Engineer: The target is a Nudix hydrolase domain-containing protein from Bacilli. Its site combines a hydrophobic helical patch with neighboring strands.

Target sequence: MNPRANALGIVIRNTQILVEEQWGKHSQGTGTYYRPIGGTTEFGEYSQDTVVREFLEEIGAEIKVKQYLKCIENIFSIDENIGHEITQVYAVQFVDPDLYEVEQFQVTEQDKITIAKWISISEFINGERFLYPNGLTELLTLINLESGE

Starting minibinder, 94 residues: SLLKELEELLQQDQTVDNLKKIIKVAKKLLEETKAELKADPLDIDIFIKVLLTASVILDATRQINERTGTSTKTKSGDDGASAIAQLAAYNRRQ

Backbone model:
Amino acid sequence: MNPRANALGIVIRNTQILVEEQWGKHSQGTGTYYRPIGGTTEFGEYSQDTVVREFLEEIGAEIKVKQYLKCIENIFSIDENIGHEITQVYAVQFVDPDLYEVEQFQVTEQDKITIAKWISISEFINGERFLYPNGLTELLTLINLESGE
Amino acid sequence: SLLKELEELLQQDQTVDNLKKIIKVAKKLLEETKAELKADPLDIDIFIKVLLTASVILDATRQINERTGTSTKTKSGDDGASAIAQLAAYNRRQ
């Protein structure tokens, strides 16, 4: 078993980020959880190119990578299975500004269809909704350390 | 400027005392940049500054914990010098 190398793109609209809604088992239980758009880096691919490819494949959106933010290493357990991810996180921007007016995106992964939606950063920070990978929530928590609007 | 203070601290030895100073200055910068974000929530450049400033705080905190022996679990794939350098470079591109 090898660590999964992946890349994620953070798109912001006001104080919301674009995340894919998932259902299943996760570190905090079974139910609904969220992840930014992204995916596994393929052999011979730079992670910046991974995030561009995944946005196009999953929601049909062209993006511009604005800034590399950080690497998150994550080792976790779901039931008896060990997960290991090495995630490169990028801030990204839609090339088409009209996409910021889209409220939900259909996400196509193989033969499954899910939804990406804009969710307020505060809902992740206060624990109402689960965001993965876990190091991402820690980064977002610093954004809202003090009471604000 | 607070960013210049961070750059100057980056050029010094990264002792626990200097890492604490980095956190203090970065927290002030974070509050200023969050206020800018509230005034212009669609400005991705301001949001990126918020995220990079937060990353500086996280990396400095991790390094303090490693050097004081208070944590053995968490590792980052990058270091605190890289985070400050990224923030400074991004700010110059503005």
């Amino acid at each position: 078993m090898n660590p999964r190398a992946n890349a994620l793109g953070i798109v912001i609209r006001n104080t919301q980020i674009l995340v894919e809604e998932q259902w299943g088992k996760h570190s905090q239980g079974t139910g609904t959880y969220y992840r930014p758009i992204g995916g596994t880096t393929e052999f011979g691919e730079y992670s910046q190119d991974t995030v561009v490819r995944e946005f196009l494949e999953e929601i049909g959106a062209e993006i511009k990578v604005k800034q590399y933010l950080k690497c998150i290493e994550n080792i976790f357990s779901i039931d008896e299975n060990i997960g290991h991810e090495i995630t490169q996180v990028y801030a990204v921007q839609f090339v088409d500004p009209d996409l910021y007016e889209v409220e939900q995106f259909q996400v196509t992964e193989q033969d499954k269809i899910t939804i990406a939606k804009w969710i307020s950063i505060s809902e992740f920070i206060n624990g109402e909704r689960f965001l993965y990978p876990n190091g991402l929530t820690e980064l977002l928590t610093l954004i809202n350390l003090e009471s604000g609007e | 400027s607070l960013l210049k203070e961070l750059e100057e601290l980056l050029q010094q030895d990264q002792t626990v005392d200097n890492l604490k100073k980095i956190i203090k200055v970065a927290k002030k910068l974070l509050e200023e940049t969050k206020a800018e974000l509230k005034a212009d929530p669609l400005d991705i450049d301001i949001f990126i500054k918020v995220l990079l400033t937060a990353s500086v705080i996280l990396d400095a905190t991790r390094q303090i914990n490693e050097r004081t022996g208070t944590s053995t679990k968490t590792k980052s794939g990058d270091d605190g010098a890289s985070a400050i350098a990224q923030l400074a470079a991004y700010n110059r591109r503005q």

Analyst: The binder's helix 3 lays Phe47, Leu51 and Leu58 across the target's Ile12, Leu69, Leu139, Leu142 and Ile143, while helix 4 meets target Gln67. All structures and binding changes here are computed predictions, not observations.

Engineer: How would you classify the binder mutant p.Lys75Tyr + p.Asp78Gly?

Analyst: Affinity-enhancing, as predicted, so it becomes the parent sequence, the baseline for edits and comparisons. In the binder's loop, Lys75 only grazes target Glu73, whereas tyrosine rests against Ile72, Asn134, Gly135 and Glu138. Gly78 gives up aspartate's contact with target Lys70, but its flexibility may help the loop form new backbone hydrogen bonds to target Glu73 and Asn74.

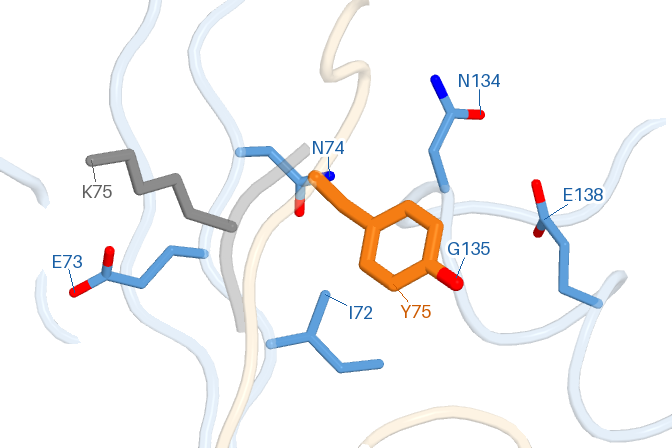
Edit p.Lys75Tyr, with the old binder overlaid on the new pose: old side chain gray, new orange, and target residues including Ile72 and Glu138 blue. Dashes in these pictures mark polar contacts in a single prediction; only those that persist from model to model count as bonds in the text.

Engineer: Does p.Tyr75Gln + p.Arg93Ser loosen the hold on the target?

Analyst: No, the predicted hold is firmer, and both edits carry forward. Gln75 trades aromatic packing for hydrogen bonds with target Glu73, Gly135 and Glu138. Binder Ser76 now bonds to target Lys70, and Gly77 to target Cys71. This polar fit may outweigh losing the bond from helix 4's Arg93 to target Gln67.

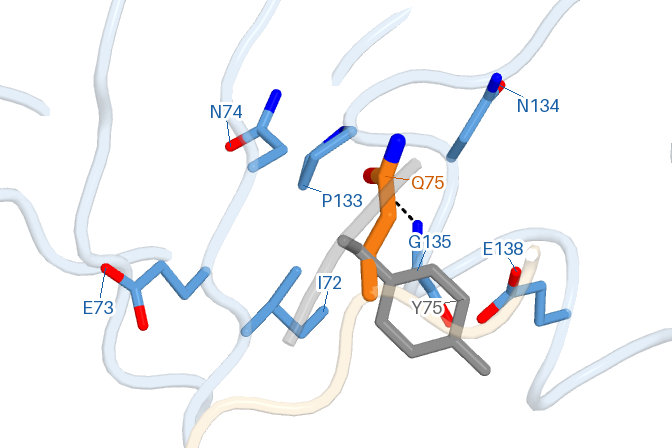
Edit p.Tyr75Gln near target Glu73, Gly135 and Glu138.

Engineer: Does p.Ala54Tyr + p.Tyr90Glu impair binding?

Analyst: Yes, predicted binding is severely impaired. In the parent sequence, Ala54 on helix 3 sits against target Leu142, and Tyr90 on helix 4 against target Gln67. The mutant has no reliable placement, so crowding at 54 and lost ring packing at 90 are only possibilities.

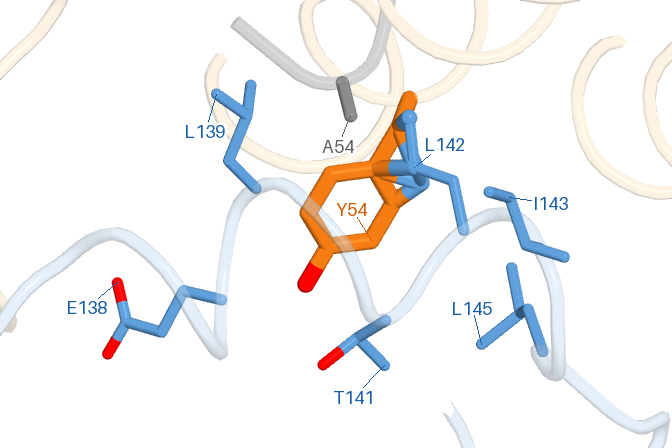
Edit p.Ala54Tyr near target Leu139, Leu142 and Ile143.

Engineer: What is the expected effect of p.Leu42Tyr + p.Ala54Asn?

Analyst: It is expected to diminish binding greatly. Binder loop residue Leu42 normally touches target Asn14. Asparagine at 54 may be too large or polar beside target Leu142, but the complex is too uncertain to tell.

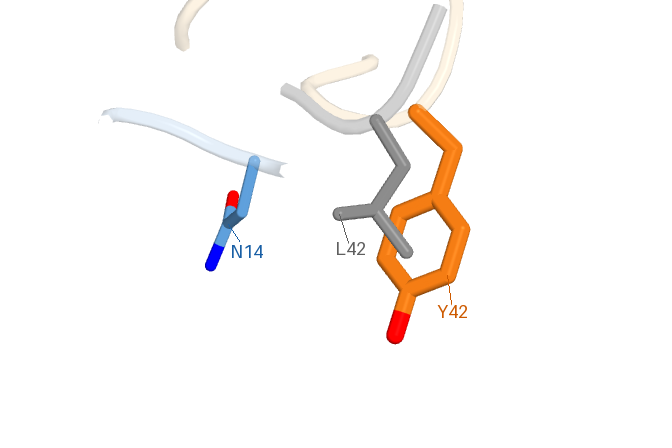
Edit p.Leu42Tyr near target Asn14, with the mutant overlaid on the earlier pose.

Engineer: Evaluate p.Leu42Tyr + p.Ala54Val.

Analyst: Computed affinity decreases sharply, again without a trustworthy pose. Valine is hydrophobic, so polarity at 54 cannot explain both results. Space beside target Leu142 may be tight, although the shared Tyr42 could also be responsible.

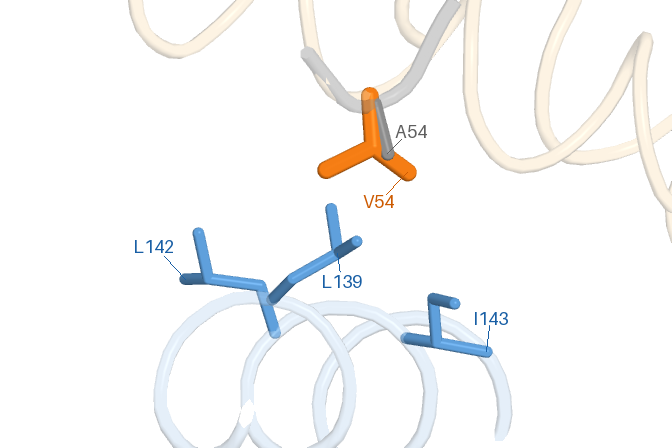
Edit p.Ala54Val near target Leu139, Leu142 and Ile143.

Engineer: Does p.Gln86Ile + p.Tyr90Ser help or hurt?

Analyst: It hurts predicted binding badly. On helix 4, Gln86 hydrogen-bonds to target Gln67 and leans on Tyr68. Isoleucine cannot make that bond, and serine lacks Tyr90's ring. Either loss could matter, but the mutant's contacts are unresolved.

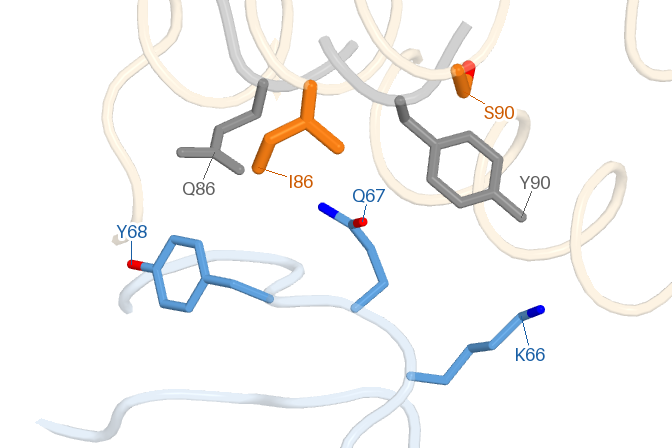
Edits p.Gln86Ile + p.Tyr90Ser near target Gln67 and Tyr68, overlaid on the earlier pose.

Engineer: How would you classify p.Gln75Phe + p.Gln86Glu?

Analyst: Strongly affinity-reducing, by prediction. Phe75 keeps the backbone pairing with target Glu73, but replaces hydrogen bonds to Gly135 and Glu138 with simple packing. Glu86 retains glutamine's contacts while adding a negative charge. The cost may lie in the lost bonds, the charge or both.

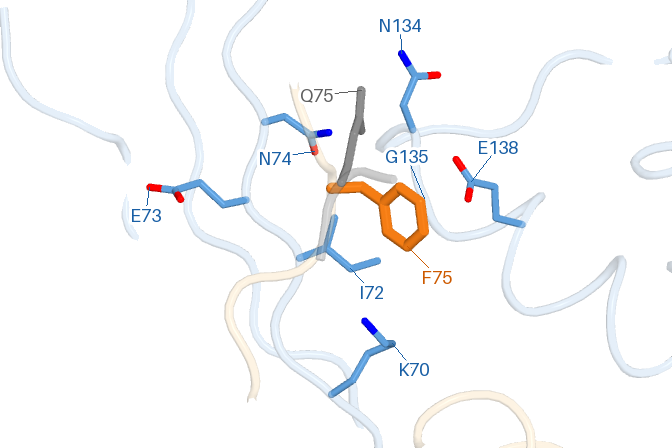
Edit p.Gln75Phe near target Glu73, Gly135 and Glu138.

Engineer: Does p.Ser55Thr + p.Lys73Met weaken the hold?

Analyst: Yes, the modelled hold is reduced. On helix 3, Thr55 touches target Lys70 as serine does, while the loop's Met73 loses lysine's faint contact with target Glu138. Binder Gln75 also loses its bonds to target Gly135 and Glu138, suggesting a disturbed loop.

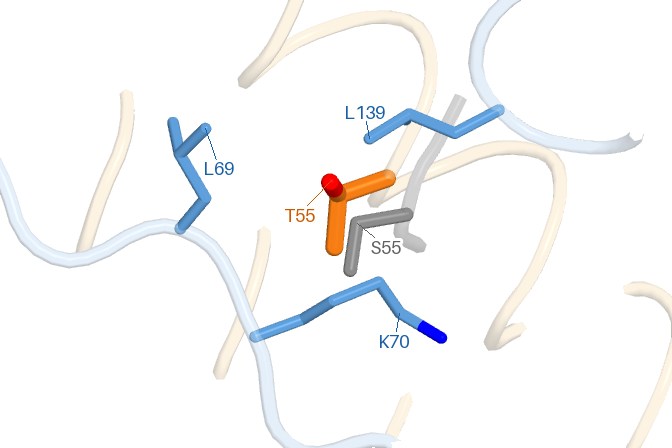
Edit p.Ser55Thr near target Leu69, Lys70 and Leu139.

Engineer: Does p.Val50Ala + p.Ser93Arg impair binding?

Analyst: No, it improves predicted binding and becomes the parent sequence. Ala50 on helix 3 keeps valine's contact with target Ile143, and restored Arg93 reaches target Gln67 with a hydrogen bond that serine lacks. Binder Lys34 also gains a bond to target Leu142's backbone. Neither edit can be credited alone.

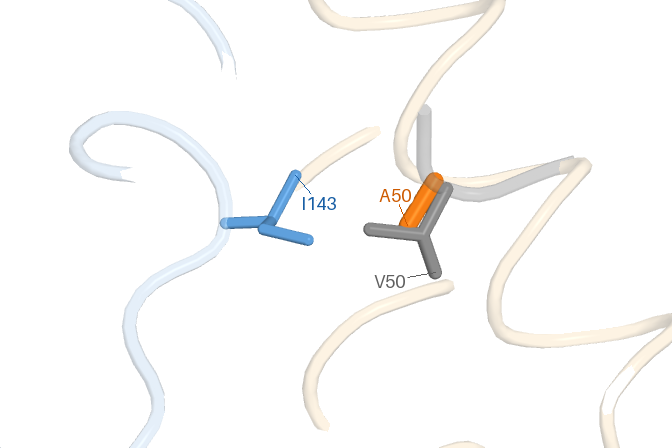
Edit p.Val50Ala near target Ile143.

Engineer: What should I expect from p.Ile44His + p.Phe47Ile?

Analyst: Diminished binding is expected. On helix 3, position 44 leaves target Ile12 for Gln93 and Tyr100, and the binder shifts. Ile47 keeps target Ile12 but loses Ile121 and Ile143, perhaps because it lacks phenylalanine's reach.

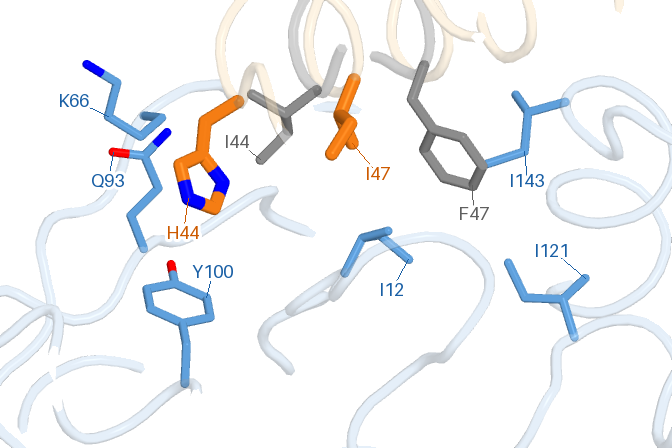
Edits p.Ile44His + p.Phe47Ile near target Ile12, Gln93, Tyr100, Ile121 and Ile143.

Engineer: Evaluate p.Leu52Thr + p.Asp59Thr.

Analyst: Predicted affinity decreases steeply. On helix 3, Thr52 scarcely reaches leucine's target partners, Gln67 and Leu69, and Thr59 loses the salt bridge to target Lys70. The pose shifts, bringing binder Arg62 near that lysine, where like charges probably repel.

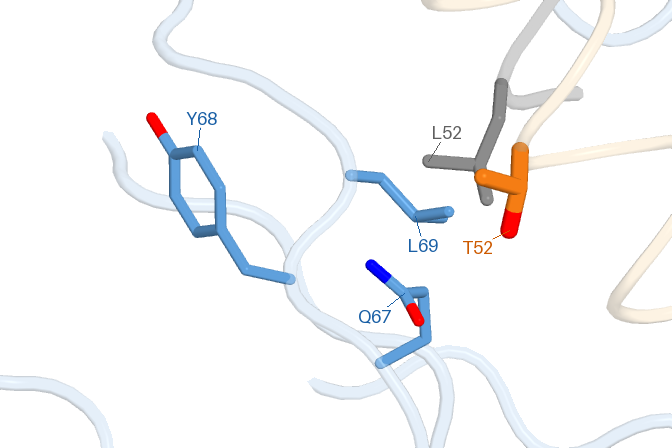
Edit p.Leu52Thr near target Gln67, Tyr68 and Leu69.

Engineer: Does p.Lys38Arg + p.Gly78Ser help or hurt?

Analyst: It hurts, according to the prediction. Arg38 on helix 2 turns a glancing contact with target Leu145 into packing and a hydrogen bond. However, Ser78 only brushes the target, and its loop loses bonds to target Lys70, Cys71 and Glu73. Glycine may permit a backbone shape that serine disfavors.

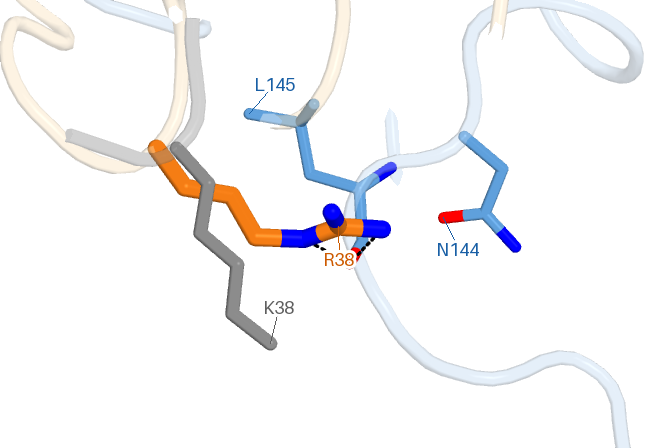
Edit p.Lys38Arg near target Asn144 and Leu145.

Engineer: Classify p.Asp79Gly + p.Tyr90Leu.

Analyst: It is predicted to be strongly affinity-reducing. Binder loop position 79 has no lasting target contact either way. Leu90 loses tyrosine's packing against target Gln67, and binder Arg93 loses its bond there too, suggesting that the ring supports helix 4's attachment. An effect of glycine on the loop remains possible.

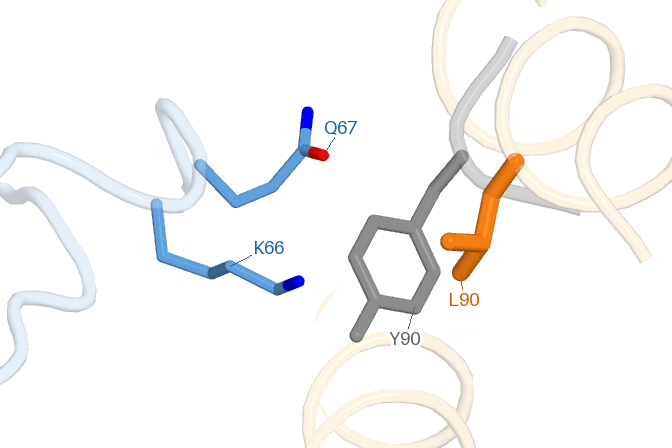
Edit p.Tyr90Leu near target Lys66 and Gln67.

Engineer: Does p.Ile44Trp + p.Gly77Val reduce the hold?

Analyst: Yes, the computed hold is weaker. Trp44 keeps target Ile12 and adds Val11, Ala91 and Gln93, but the loop's Val77 merely touches target Cys71, losing glycine's backbone hydrogen bond. The extra packing apparently does not compensate.

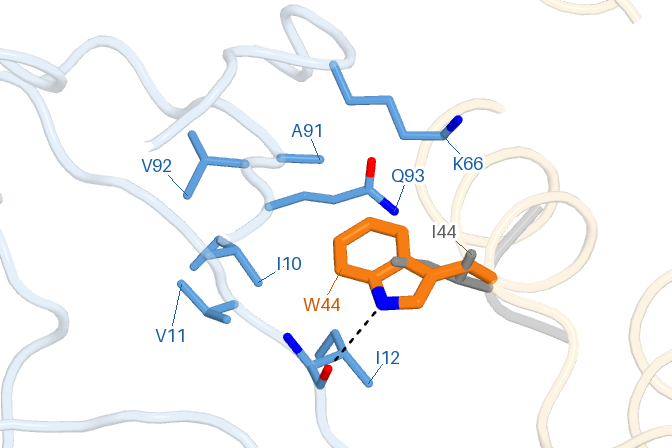
Edit p.Ile44Trp near target Val11, Ile12, Ala91 and Gln93.

Engineer: Does p.Leu30Phe + p.Lys34Arg impair binding?

Analyst: Yes, modelled binding is greatly impaired. On helix 2 of the parent sequence, Leu30 meets target Leu142, and Lys34 bonds to the target backbone at Leu142 and Asn144. Bulkier replacements may not fit, though no dependable pose shows why.

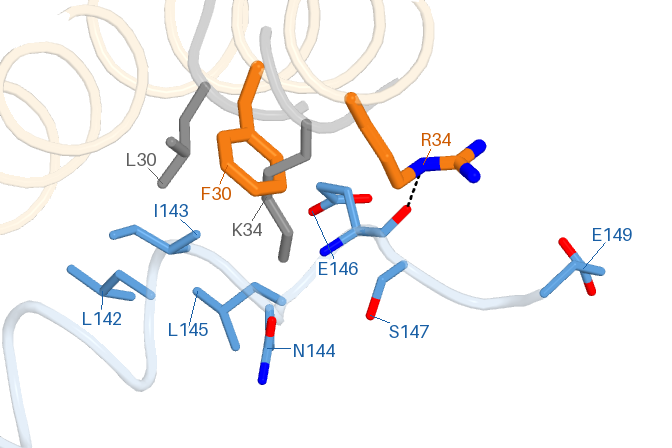
Edits p.Leu30Phe + p.Lys34Arg near target Leu142, Ile143, Asn144 and Leu145.

Engineer: What is the expected effect of p.Ile44Val + p.Phe47Met?

Analyst: It is expected to enhance binding, and both edits join the parent sequence. Val44 keeps target Ile12, while Met47 gives up that residue but retains target Ile121 and Ile143. Flexible methionine may fit them more easily than a rigid ring. Binder Gln75 also gains a bond to target Asn134's backbone, so the cause is uncertain.

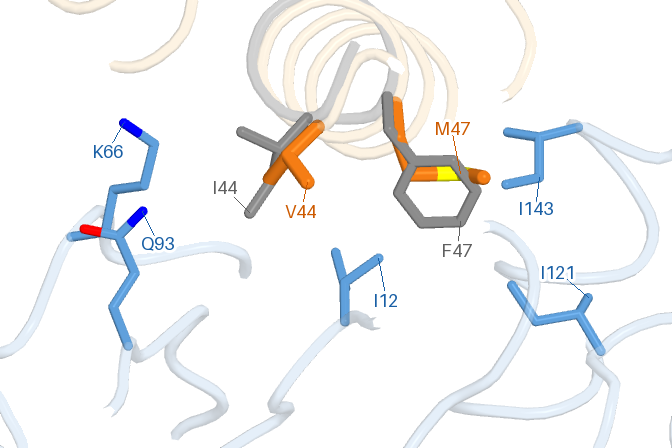
Edits p.Ile44Val + p.Phe47Met near target Ile12, Ile121 and Ile143.

Engineer: Evaluate p.Asp45Pro + p.Leu51Phe.

Analyst: Predicted affinity decreases sharply. Pro45 loses the salt bridge to target Lys66 and may strain helix 3. Phe51 adds target Ile12 and Leu140 to leucine's contacts but may crowd the interface, and binder Gln75 loses contact with target Asn74 and Asn134.

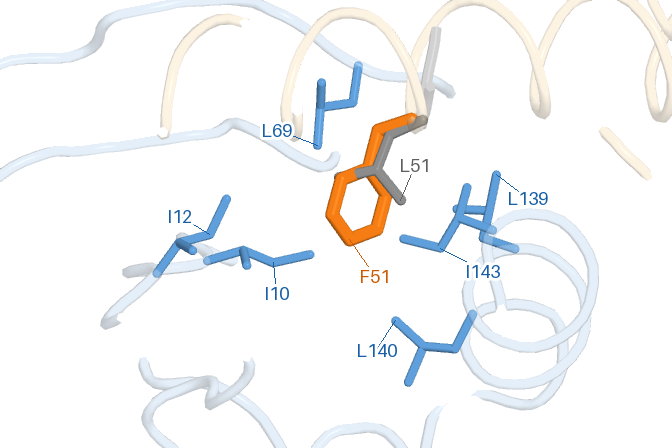
Edit p.Leu51Phe near target Ile12, Leu69, Leu139, Leu140 and Ile143.

Engineer: Which design ranks highest overall?

Analyst: The one carrying p.Ile44Val + p.Phe47Met + p.Val50Ala + p.Lys75Gln + p.Asp78Gly, predicted to bind far better than the start.

Its sequence: SLLKELEELLQQDQTVDNLKKIIKVAKKLLEETKAELKADPLDVDIMIKALLTASVILDATRQINERTGTSTKTQSGGDGASAIAQLAAYNRRQ

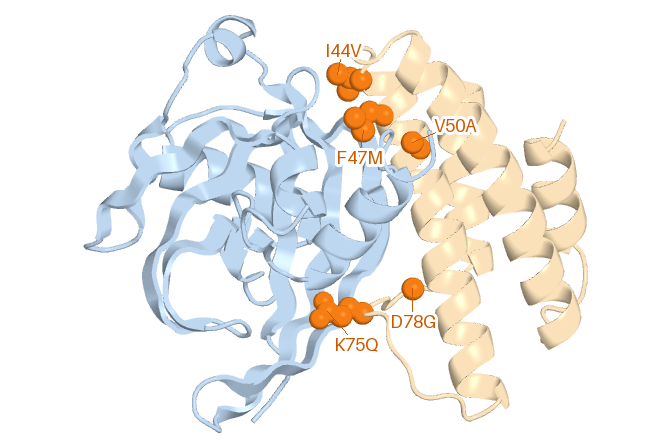
The final complex, with the target pale blue, the binder pale orange and side chains differing from the start as orange spheres.

Engineer: What does this target want from a binder?

Analyst: The predictions favor a hydrophobic helix 3 of moderate bulk, with Val44, Met47, Leu51 and Leu52, and alanines at 50 and 54. Flanking it, binder Asp45 and Asp59 pair with target Lys66 and Lys70. They also favor a loop with Gln75, Gly77 and Gly78 that hydrogen-bonds along the target strand. Binder Gln86, Tyr90 and Arg93 gather around target Gln67, and binder Leu30 and Lys34 around target Leu142.

Because the edits come in pairs, individual preferences remain inferences. The predictions argue against enlarging binder positions 30, 34, 51 or 54, removing the salt bridges or Tyr90's ring, and trading the loop's hydrogen bonds for extra packing.